# Reshaping a nanobody against a nitrile hydratase beta subunit-like domain

The target is a nitrile hydratase beta subunit-like N-terminal domain-containing protein from Alphaproteobacteria.

Target sequence: MKPGDEPPFREPWEAHAFAMTVKLHEAGHFTWPEWAAVLSEEIAEAQKRGDPDLGTTYYHHWLRALERMVKEKGLVLPGELA

Starting nanobody binder, numbered sequentially along its chain: QVQLVESGGGLVQAGGSLKVSCAASGRTSDTYFMAWFRQAPGKEREFVSGIDLIDYTYYADSVKGRFTISRDNTKNTVSLQMDSLKPEDTAVYYCAASRRLLIRRYSESDFDYWGQGTQVTVSS

Computed backbone of the complex, before any changes:
């Protein structure tokens, strides 16, 4: 999966969520296959709850996936490293 | 578990500048979004500026172009440089931190940790 394959951004926060994901990947914190797996799971969980994966809800699932990835990888804020 | 301590407030004349700083201590490894709020007498606390995990910065319209938020990675501090100050900037300025990566509405309820505040007074 590569940048540009996702639905277009409708709100600024969606673009920021995407940019954060790309930056963390570029820093080596996860691979794109790992990301795709977490995102797919979040979308599947949302569908089980009856939440449609329309263009309007896509980036909500993206943000949830990103939060899971950050927690799972134990990522720290850059300013925490002394 | 996280302590936030503001400093740098004071009295300044209109058109002047002031820098407020926030030192974070304790378990800060999961405080991904840092922000400044302010509260003027008789008003609700309002968002002023924020900075996220990847150093993107956010500003309320009323302060854009005059205020600059920054983070010092070596001192675990977040600062707000306030230039071209106006009397309406008079308020208690609060440092806040959130465990969320992104804040969409900048509501007080989105922030987990708060400092005690520092007074900024702008005289005409």
């Amino acid at each position: 999966m590569k940048p540009g394959d996702e639905p277009p951004f409708r709100e600024p926060w969606e673009a920021h969520a995407f940019a954060m994901t790309v930056k963390l990947h570029e820093a080596g914190h996860f691979t794109w296959p790992e990301w795709a797996a977490v995102l797919s799971e979040e979308i599947a969980e949302a569908q089980k709850r009856g939440d449609p994966d329309l263009g309007t809800t896509y980036y909500h699932h993206w943000l949830r996936a990103l939060e899971r990835m950050v927690k799972e990888k134990g990522l720290v804020l850059p300013g925490e490293l002394a | 578990q996280v302590q936030l301590v503001e400093s740098g407030g004071g009295l300044v004349q209109a058109g002047g500048s002031l820098k407020v700083s926030c030192a974070a201590s304790g378990r800060t490894s999961d405080t991904y979004f840092m922000a400044w709020f302010r509260q003027a007498p008789g008003k609700e606390r309002e968002f002023v500026s924020g900075i996220d995990l990847i150093d993107y910065t956010y500003y309320a319209d009323s302060v854009k172009g005059r205020f600059t938020i920054s983070r010092d990675n070596t001192k675990n501090t977040v600062s707000l440089q306030m230039d071209s100050l106006k009397p309406e900037d008079t308020a208690v300025y609060y440092c806040a931190a959130s465990r969320r990566l992104l804040i969409r509405r900048y509501s007080e309820s989105d922030f987990d940790y708060w400092g005690q505040g520092t007074q900024v007074t702008v005289s005409s």

All structures and binding outcomes here are computer predictions, not measurements.

## Trial 1: T28P and I103P

The binder's Thr28, in CDR1, hydrogen-bonded to target Glu80, while Ile103, in CDR3, had no lasting contact. With both swapped for proline, predicted binding improved over the starting design, and the pair was kept.

Neither proline held on to the target, and binder Tyr56 left target Ala19, so the contacts do not explain the gain. Proline restricts the backbone, and either swap may have steadied its loop.

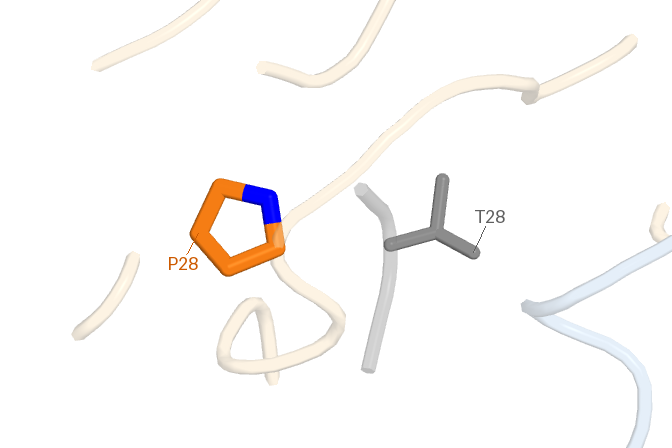
T28P, with no target residue near enough to draw; close-ups show old side chains in gray, new ones in orange and target residues in blue. Each close-up shows one of several predicted models, with close polar atoms joined by dashes; a bond that most other predictions lack is treated as absent in the text.

## Trial 2: T31I, Y32F and R104D

In CDR1, Thr31 grazed target Leu77, and Tyr32 lay against Val70 and hydrogen-bonded to the Leu75 backbone. In CDR3, Arg104 touched target Trp13 and hydrogen-bonded to His60. The variant's estimated affinity was close to that of the best design so far, which stayed in place.

Ile31 packed against target Leu77, pairing backbones with it, and Phe32 met Val70, Lys71 and Val76. Asp104 lost hold of the target. Gains in CDR1 may have offset losses elsewhere.

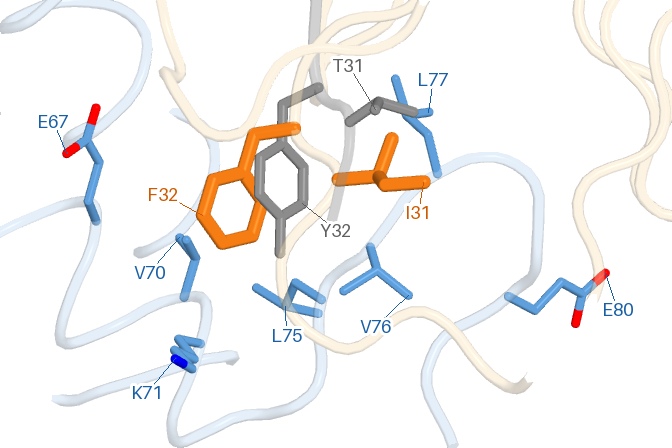
Y32F and T31I with target Val70, Lys71 and Leu75 through Leu77.

## Trial 3: I54V and Y56I

In CDR2, Ile54 rested on Met20, Lys23 and Leu24 of a target helix, and Tyr56 on His16. The modelled complex was about as tight as that of the best design so far, and neither swap was kept.

Val54 reached the same residues despite being a carbon smaller, while Ile56 moved to target Ala19 and Lys23. The aromatic ring at 56 looked dispensable.

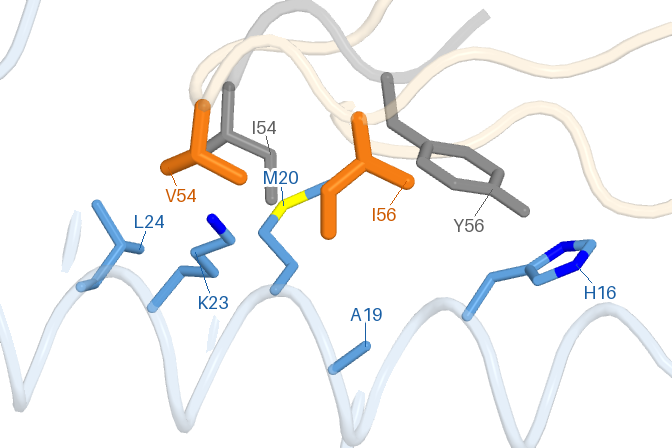
I54V and Y56I with target His16, Ala19, Met20, Lys23 and Leu24.

## Trial 4: I54T, Y56S and R104Y

Ile54 and Tyr56 still lay along that helix, and Arg104 against target Trp13 and His60. There was reason to expect stronger binding from these swaps, and they were carried forward.

Thr54, through its backbone, and Ser56 both hydrogen-bonded to target Lys23. Tyr104 preserved arginine's contacts, including the His60 hydrogen bond, and added target Leu63. Polar groups plausibly suit the lysine, and a ring the aromatic patch, but no single swap could be credited.

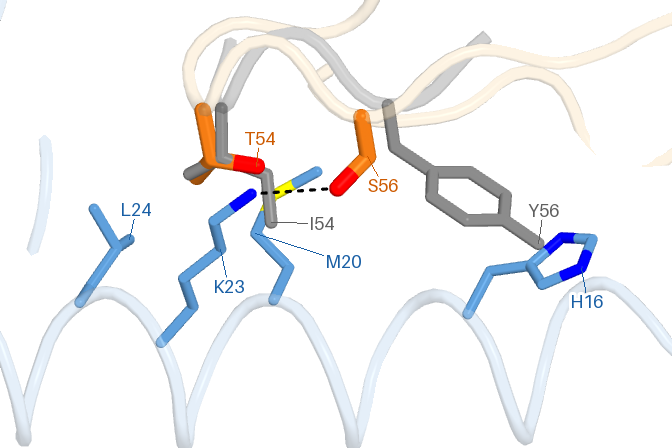
I54T and Y56S with target His16, Met20, Lys23 and Leu24.

## Trial 5: Y58T and L102F

Tyr58, in CDR2, leaned on target His16, and Leu102, in CDR3, sat among His16, Ala17 and Met20. Predicted binding went down sharply, and the swaps were dropped.

Thr58 fell out of contact. Phe102 additionally reached target Trp13 and Leu63, but binder Leu101 lost its backbone hydrogen bond to Glu67. The larger ring may have displaced CDR3, or the missing tyrosine may have mattered more.

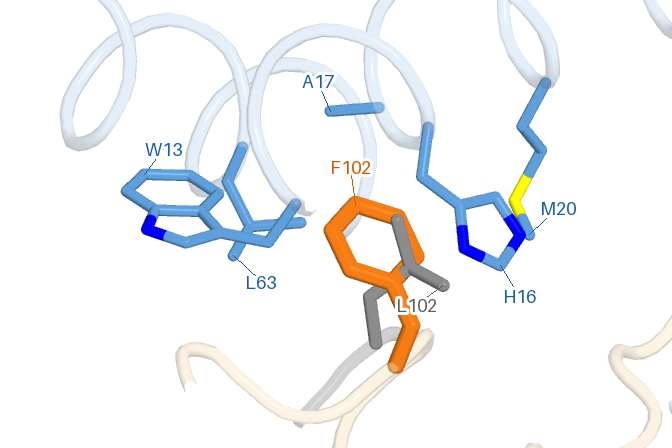
L102F with target Trp13, His16, Ala17, Met20 and Leu63.

## Trial 6: S29G, L101M and Y104H

Ser29, in CDR1, touched target Val76. In CDR3, Leu101 nestled among target Met20, Leu63, Leu66, Glu67 and Val70, and Tyr104 covered Trp13, His60 and Leu63. With these swaps, the binder was expected to fall far short of the best design so far, and they were discarded.

No reliable binding arrangement emerged. Methionine is hydrophobic but unbranched and may have fitted leucine's site poorly, though either companion swap could have contributed.

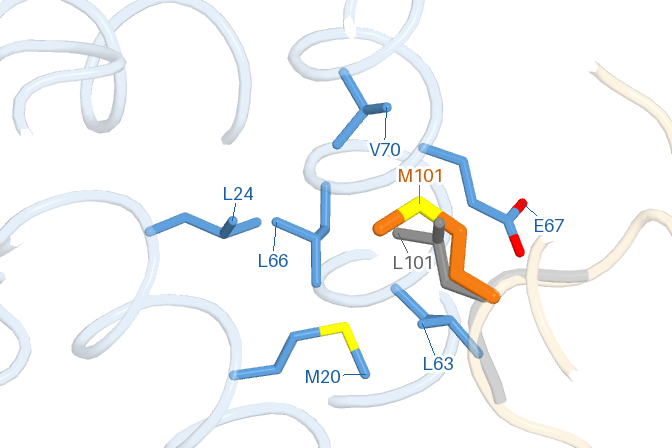
L101M with target Met20, Leu24, Leu63, Leu66, Glu67 and Val70.

## Trial 7: T54Y, Y104R and Y106H

Thr54 sat against target Lys23 and Leu24, Tyr104 against Trp13, His60 and Leu63, and CDR3's Tyr106 hydrogen-bonded to His16. Relative to the best design so far, predicted binding deteriorated badly, and nothing was kept.

The binder could not be placed with confidence. Arg104 had been tolerated earlier, so suspicion fell more on the bulk of Tyr54 or the change at 106.

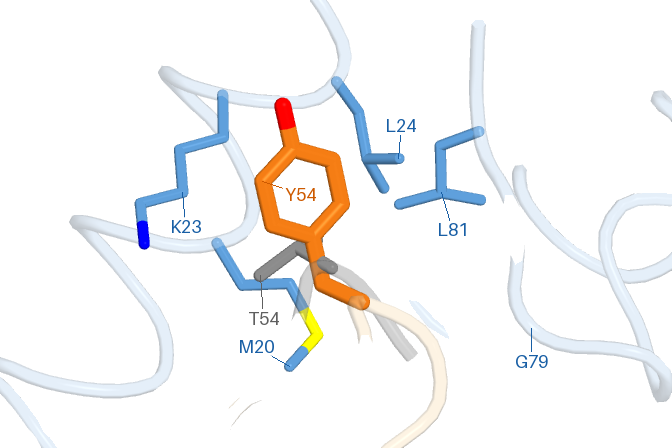
T54Y with target Met20, Lys23, Leu24, Gly79 and Leu81.

## Trial 8: S29T, T54P and R100L

Ser29 touched target Val76, Thr54's backbone hydrogen-bonded to Lys23, and Arg100, in CDR3, formed a salt bridge with Glu67. Affinity was estimated to be far below that of the best design so far, and the variant was set aside.

Its position on the target was uncertain. Leucine cannot form the salt bridge, and proline could have distorted CDR2; either might account for the loss.

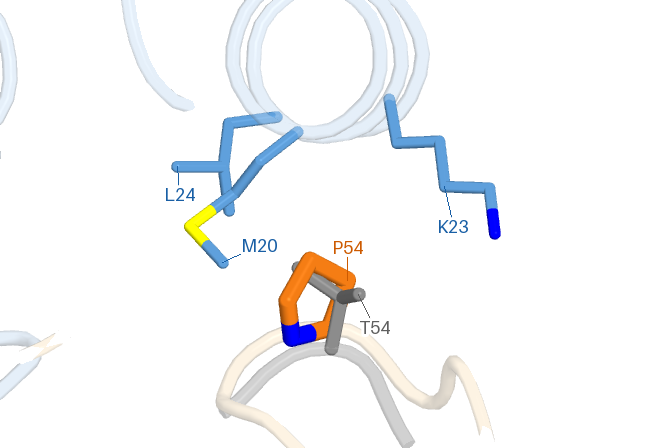
T54P with target Met20, Lys23 and Leu24.

## Trial 9: L53I

Leu53, in CDR2, packed against target Met20. The predicted complex was essentially no tighter or looser than that of the best design so far, so leucine stayed.

Ile53 retained Met20 and added target Leu77. This nonpolar surface apparently accepted either branching pattern.

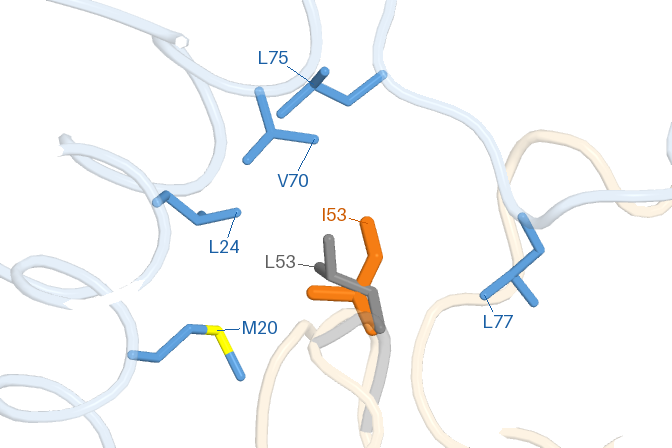
L53I with target Met20, Leu24, Val70, Leu75 and Leu77.

## Trial 10: Y32L

Tyr32, in CDR1, lay against Val70, toward the end of a target helix. The modelling gave reason to expect stronger binding with leucine, and the swap was adopted.

Leu32 settled on Val76 in the adjoining target loop. Binder Pro28 now reached Val76 and Leu77, and Leu53 reached Pro78, although Tyr104 left Leu63. The smaller side chain probably let CDR1 and CDR2 close around this hydrophobic stretch.

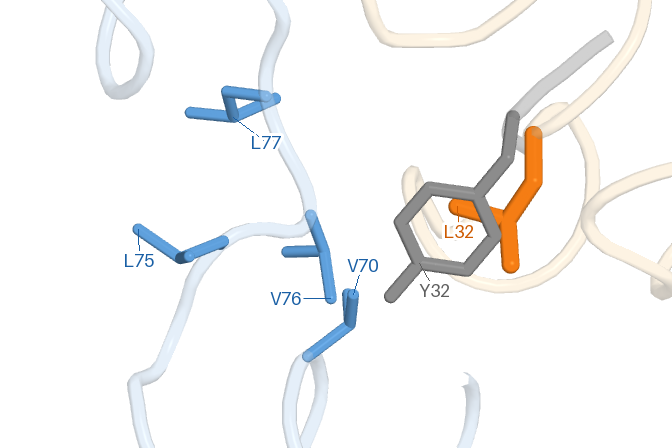
Y32L with target Val70, Leu75, Val76 and Leu77.

## Trial 11: P28S and Y104G

Pro28 now rested on target Val76 and Leu77, and Tyr104 on Trp13 and His60. Predicted binding dropped steeply, and both residues were left as they had been.

Ser28 only skimmed the target loop, and Gly104 scarcely met Trp13. The binder shifted, with Leu53 and framework Arg71 leaving target Pro78. Stripping packing from both ends of the interface probably unseated it.

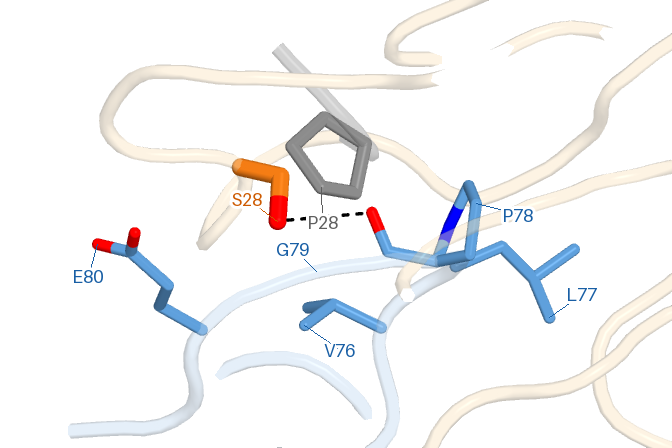
P28S with target Val76 through Glu80.

## Trial 12: T54I and D110S

Thr54 hydrogen-bonded to target Lys23 and also touched Leu24 and Leu81. Asp110, in CDR3, had no persistent contact. With both swaps included, the binder was expected to outbind the best design so far, and they were kept.

The restored Ile54 again covered target Met20, Lys23 and Leu24, while Ser110 stayed clear. The hydrogen bonds to Lys23 disappeared, as did binder Tyr106's hold on His16, so these were apparently expendable. Better nonpolar packing may have helped, as may removing a negative charge when facing an acidic target.

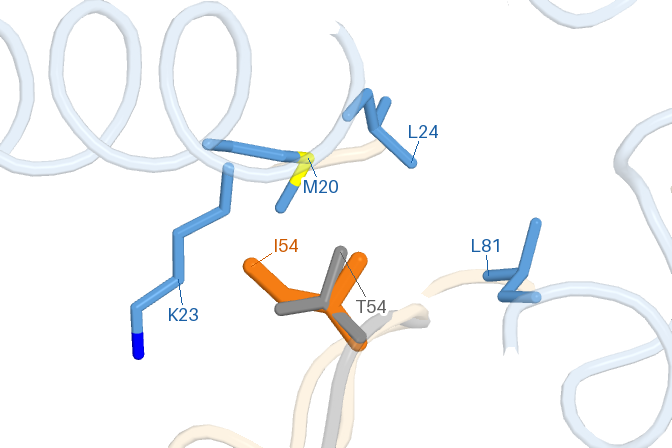
T54I with target Met20, Lys23, Leu24 and Leu81.

## Trial 13: R100N and L101R

Arg100 paired with target Glu67, though it also lay near the like-charged Arg64. Leu101 packed among target Met20, Leu63, Leu66 and Glu67. Against the best design so far, predicted binding worsened greatly, and the pair was rejected.

No convincing complex was found. The swaps gave up the salt-bridging arginine and put a charge into a largely hydrophobic site, both plausible costs.

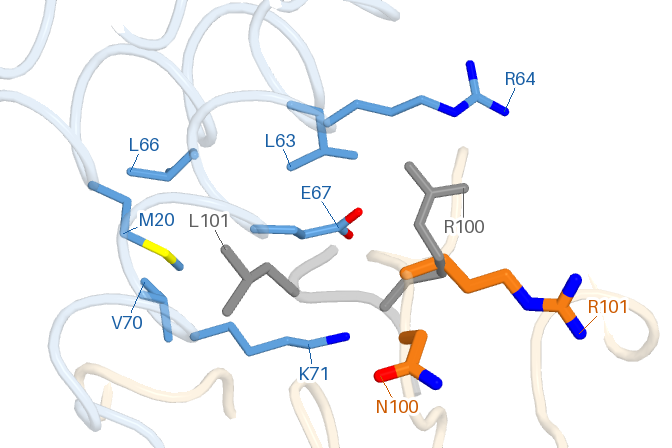
L101R and R100N with target Met20, Leu63, Arg64, Leu66 and Glu67.

## Trial 14: L101V

Leu101 occupied that same site between target helices, its backbone hydrogen-bonded to Glu67. The valine variant's estimated affinity was much lower than that of the best design so far, and leucine was retained.

Val101 kept all the same partners, so the local contacts do not explain the drop. Farther away, binder Pro28 left target Leu77, and Leu53 traded Val76 and Pro78 for Met20. The shorter side chain, branching nearer the backbone, may have filled the site poorly and altered how the binder sat.

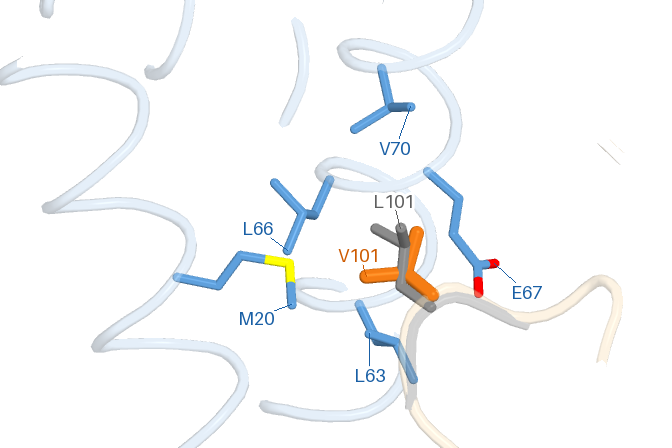
L101V with target Met20, Leu63, Leu66, Glu67 and Val70.

## Trial 15: L53D and Y104L

Leu53 was now surrounded by target Val70, Val76, Pro78 and Leu81, while Tyr104 lay on Trp13 and His60. The complex was predicted to be far looser than with the best design so far, and the swaps were abandoned.

The binder had no well-defined placement. Burying aspartate among nonpolar residues seemed the likelier problem, though losing the tyrosine ring may have added to it.

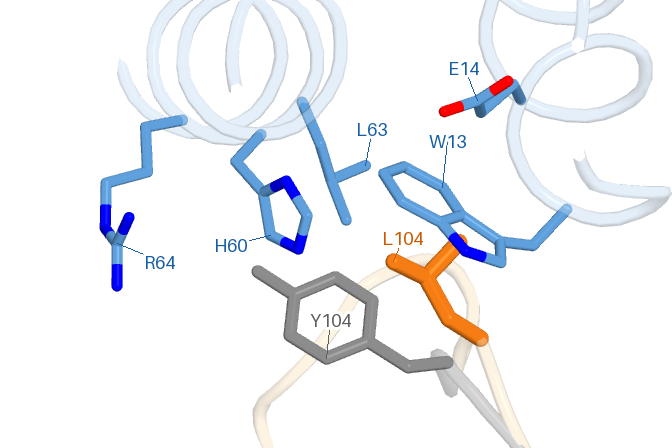
Y104L with target Trp13, Glu14, His60, Leu63 and Arg64.

## Trial 16: D52F

Asp52, in CDR2, sat against target Met20. There was reason to expect much weaker binding with phenylalanine, and aspartate stayed.

No dependable bound structure resulted. Although a ring might seem a good partner for methionine, there may have been no room for it, or aspartate may have helped hold CDR2 in shape.

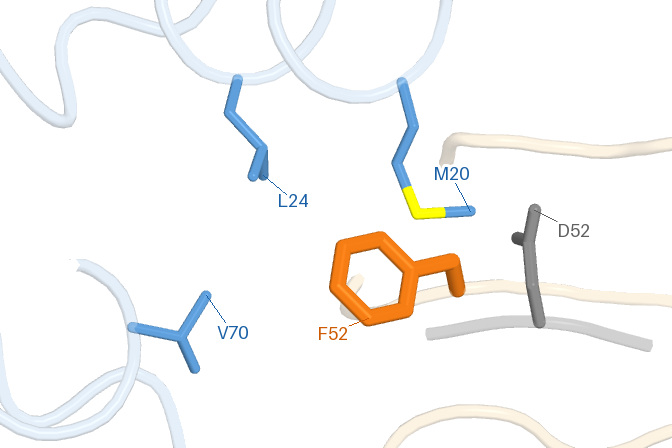
D52F with target Met20, Leu24 and Val70.

## Trial 17: L102I

Leu102 packed against target His16, Ala17 and Met20. Predicted binding went down, and the swap was not kept.

Ile102 held those contacts and added target Trp13, but neighboring binder Leu101 lost Leu63. As with phenylalanine earlier, reaching more of the target coincided with a disturbance at 101, suggesting that shape mattered more than reach.

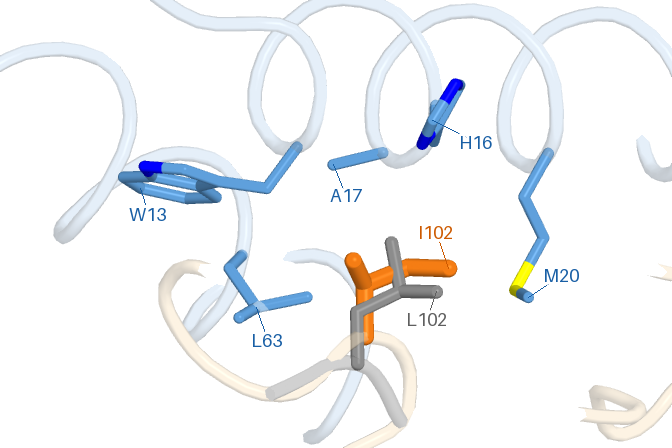
L102I with target Trp13, His16, Ala17, Met20 and Leu63.

## Trial 18: L32I, L101N and L102T

Leu32 touched target Val76, while Leu101 and Leu102 flanked Met20 and contacted both neighboring target helices. Carrying these swaps, the binder was expected to trail the best design so far by a wide margin, and none was adopted.

Where it would bind was unclear. Making both CDR3 leucines polar probably undid the hydrophobic center of the interface; Ile32 could not be judged separately.

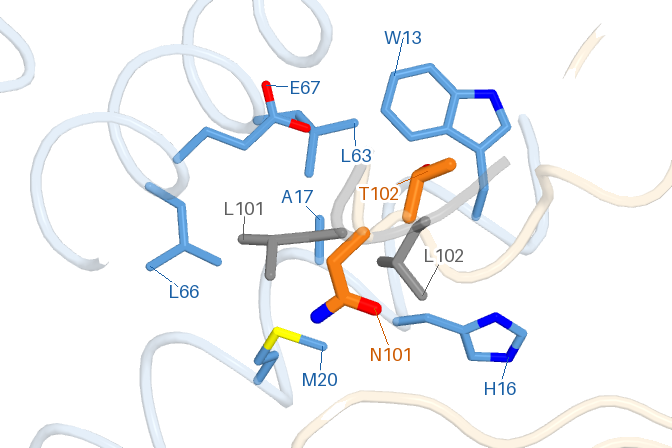
L101N and L102T with target His16, Ala17, Met20, Leu63, Leu66 and Glu67.

## Trial 19: L101D and Y104V

Leu101 lay among target Met20, Leu63, Leu66 and Glu67, and Tyr104 against Trp13 and His60. Compared with the best design so far, predicted binding deteriorated severely, and the swaps were discarded.

The prediction yielded no trustworthy complex. Asp101 would have brought a negative charge into a greasy site beside target Glu67, and Val104 offered less surface than tyrosine.

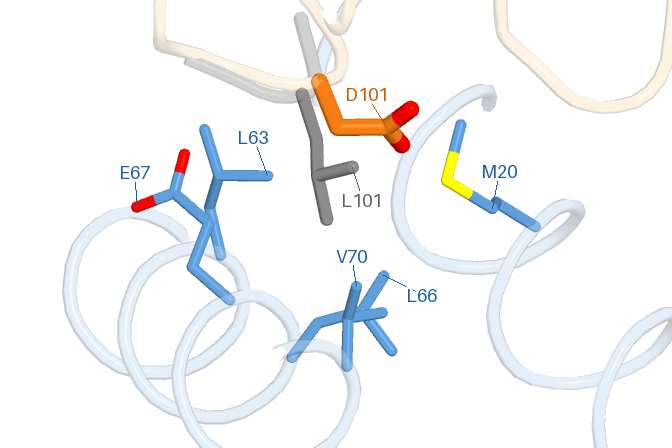
L101D with target Met20, Leu63, Leu66, Glu67 and Val70.

## The final design

The best design overall came from trial 12 and differed from the start by T28P, Y32L, Y56S, I103P, R104Y and D110S. It was predicted to bind far better than the starting nanobody, with a confidently modelled interface.

Final sequence: QVQLVESGGGLVQAGGSLKVSCAASGRPSDTLFMAWFRQAPGKEREFVSGIDLIDSTYYADSVKGRFTISRDNTKNTVSLQMDSLKPEDTAVYYCAASRRLLPYRYSESSFDYWGQGTQVTVSS

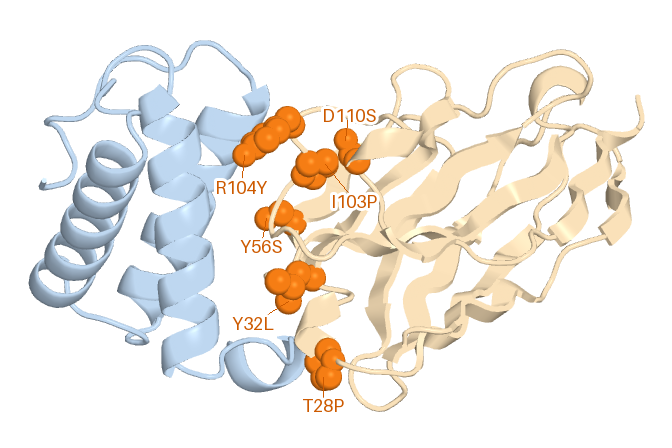
The final complex, with the target pale blue, the binder pale orange and side chains that differ from the start as orange spheres.

## What this target wants

The predictions favor leucines at binder positions 101 and 102, against target Met20 and its neighboring helical surfaces. Every variant that altered either fared worse, including the conservative single swaps L101V and L102I. Beside them, the favored design has Arg100 paired with target Glu67, Tyr104 on Trp13 and His60, and Tyr58 on His16, although none of these was tested alone.

Along the target's Val76 to Pro78 stretch, the predictions favor compact nonpolar side chains: leucine over tyrosine at binder position 32, leucine or isoleucine at 53, and probably proline at 28. Position 54 accepted isoleucine, valine or threonine. Ser56, Pro103 and Ser110 arrived in improved variants, but their individual value is unknown.

The predictions argue against a bulky ring at 52 and, less directly, against charge at 53 or 101 and polar replacements for the CDR3 leucines. Extra contacts alone were a poor guide; a close hydrophobic fit appeared to matter more.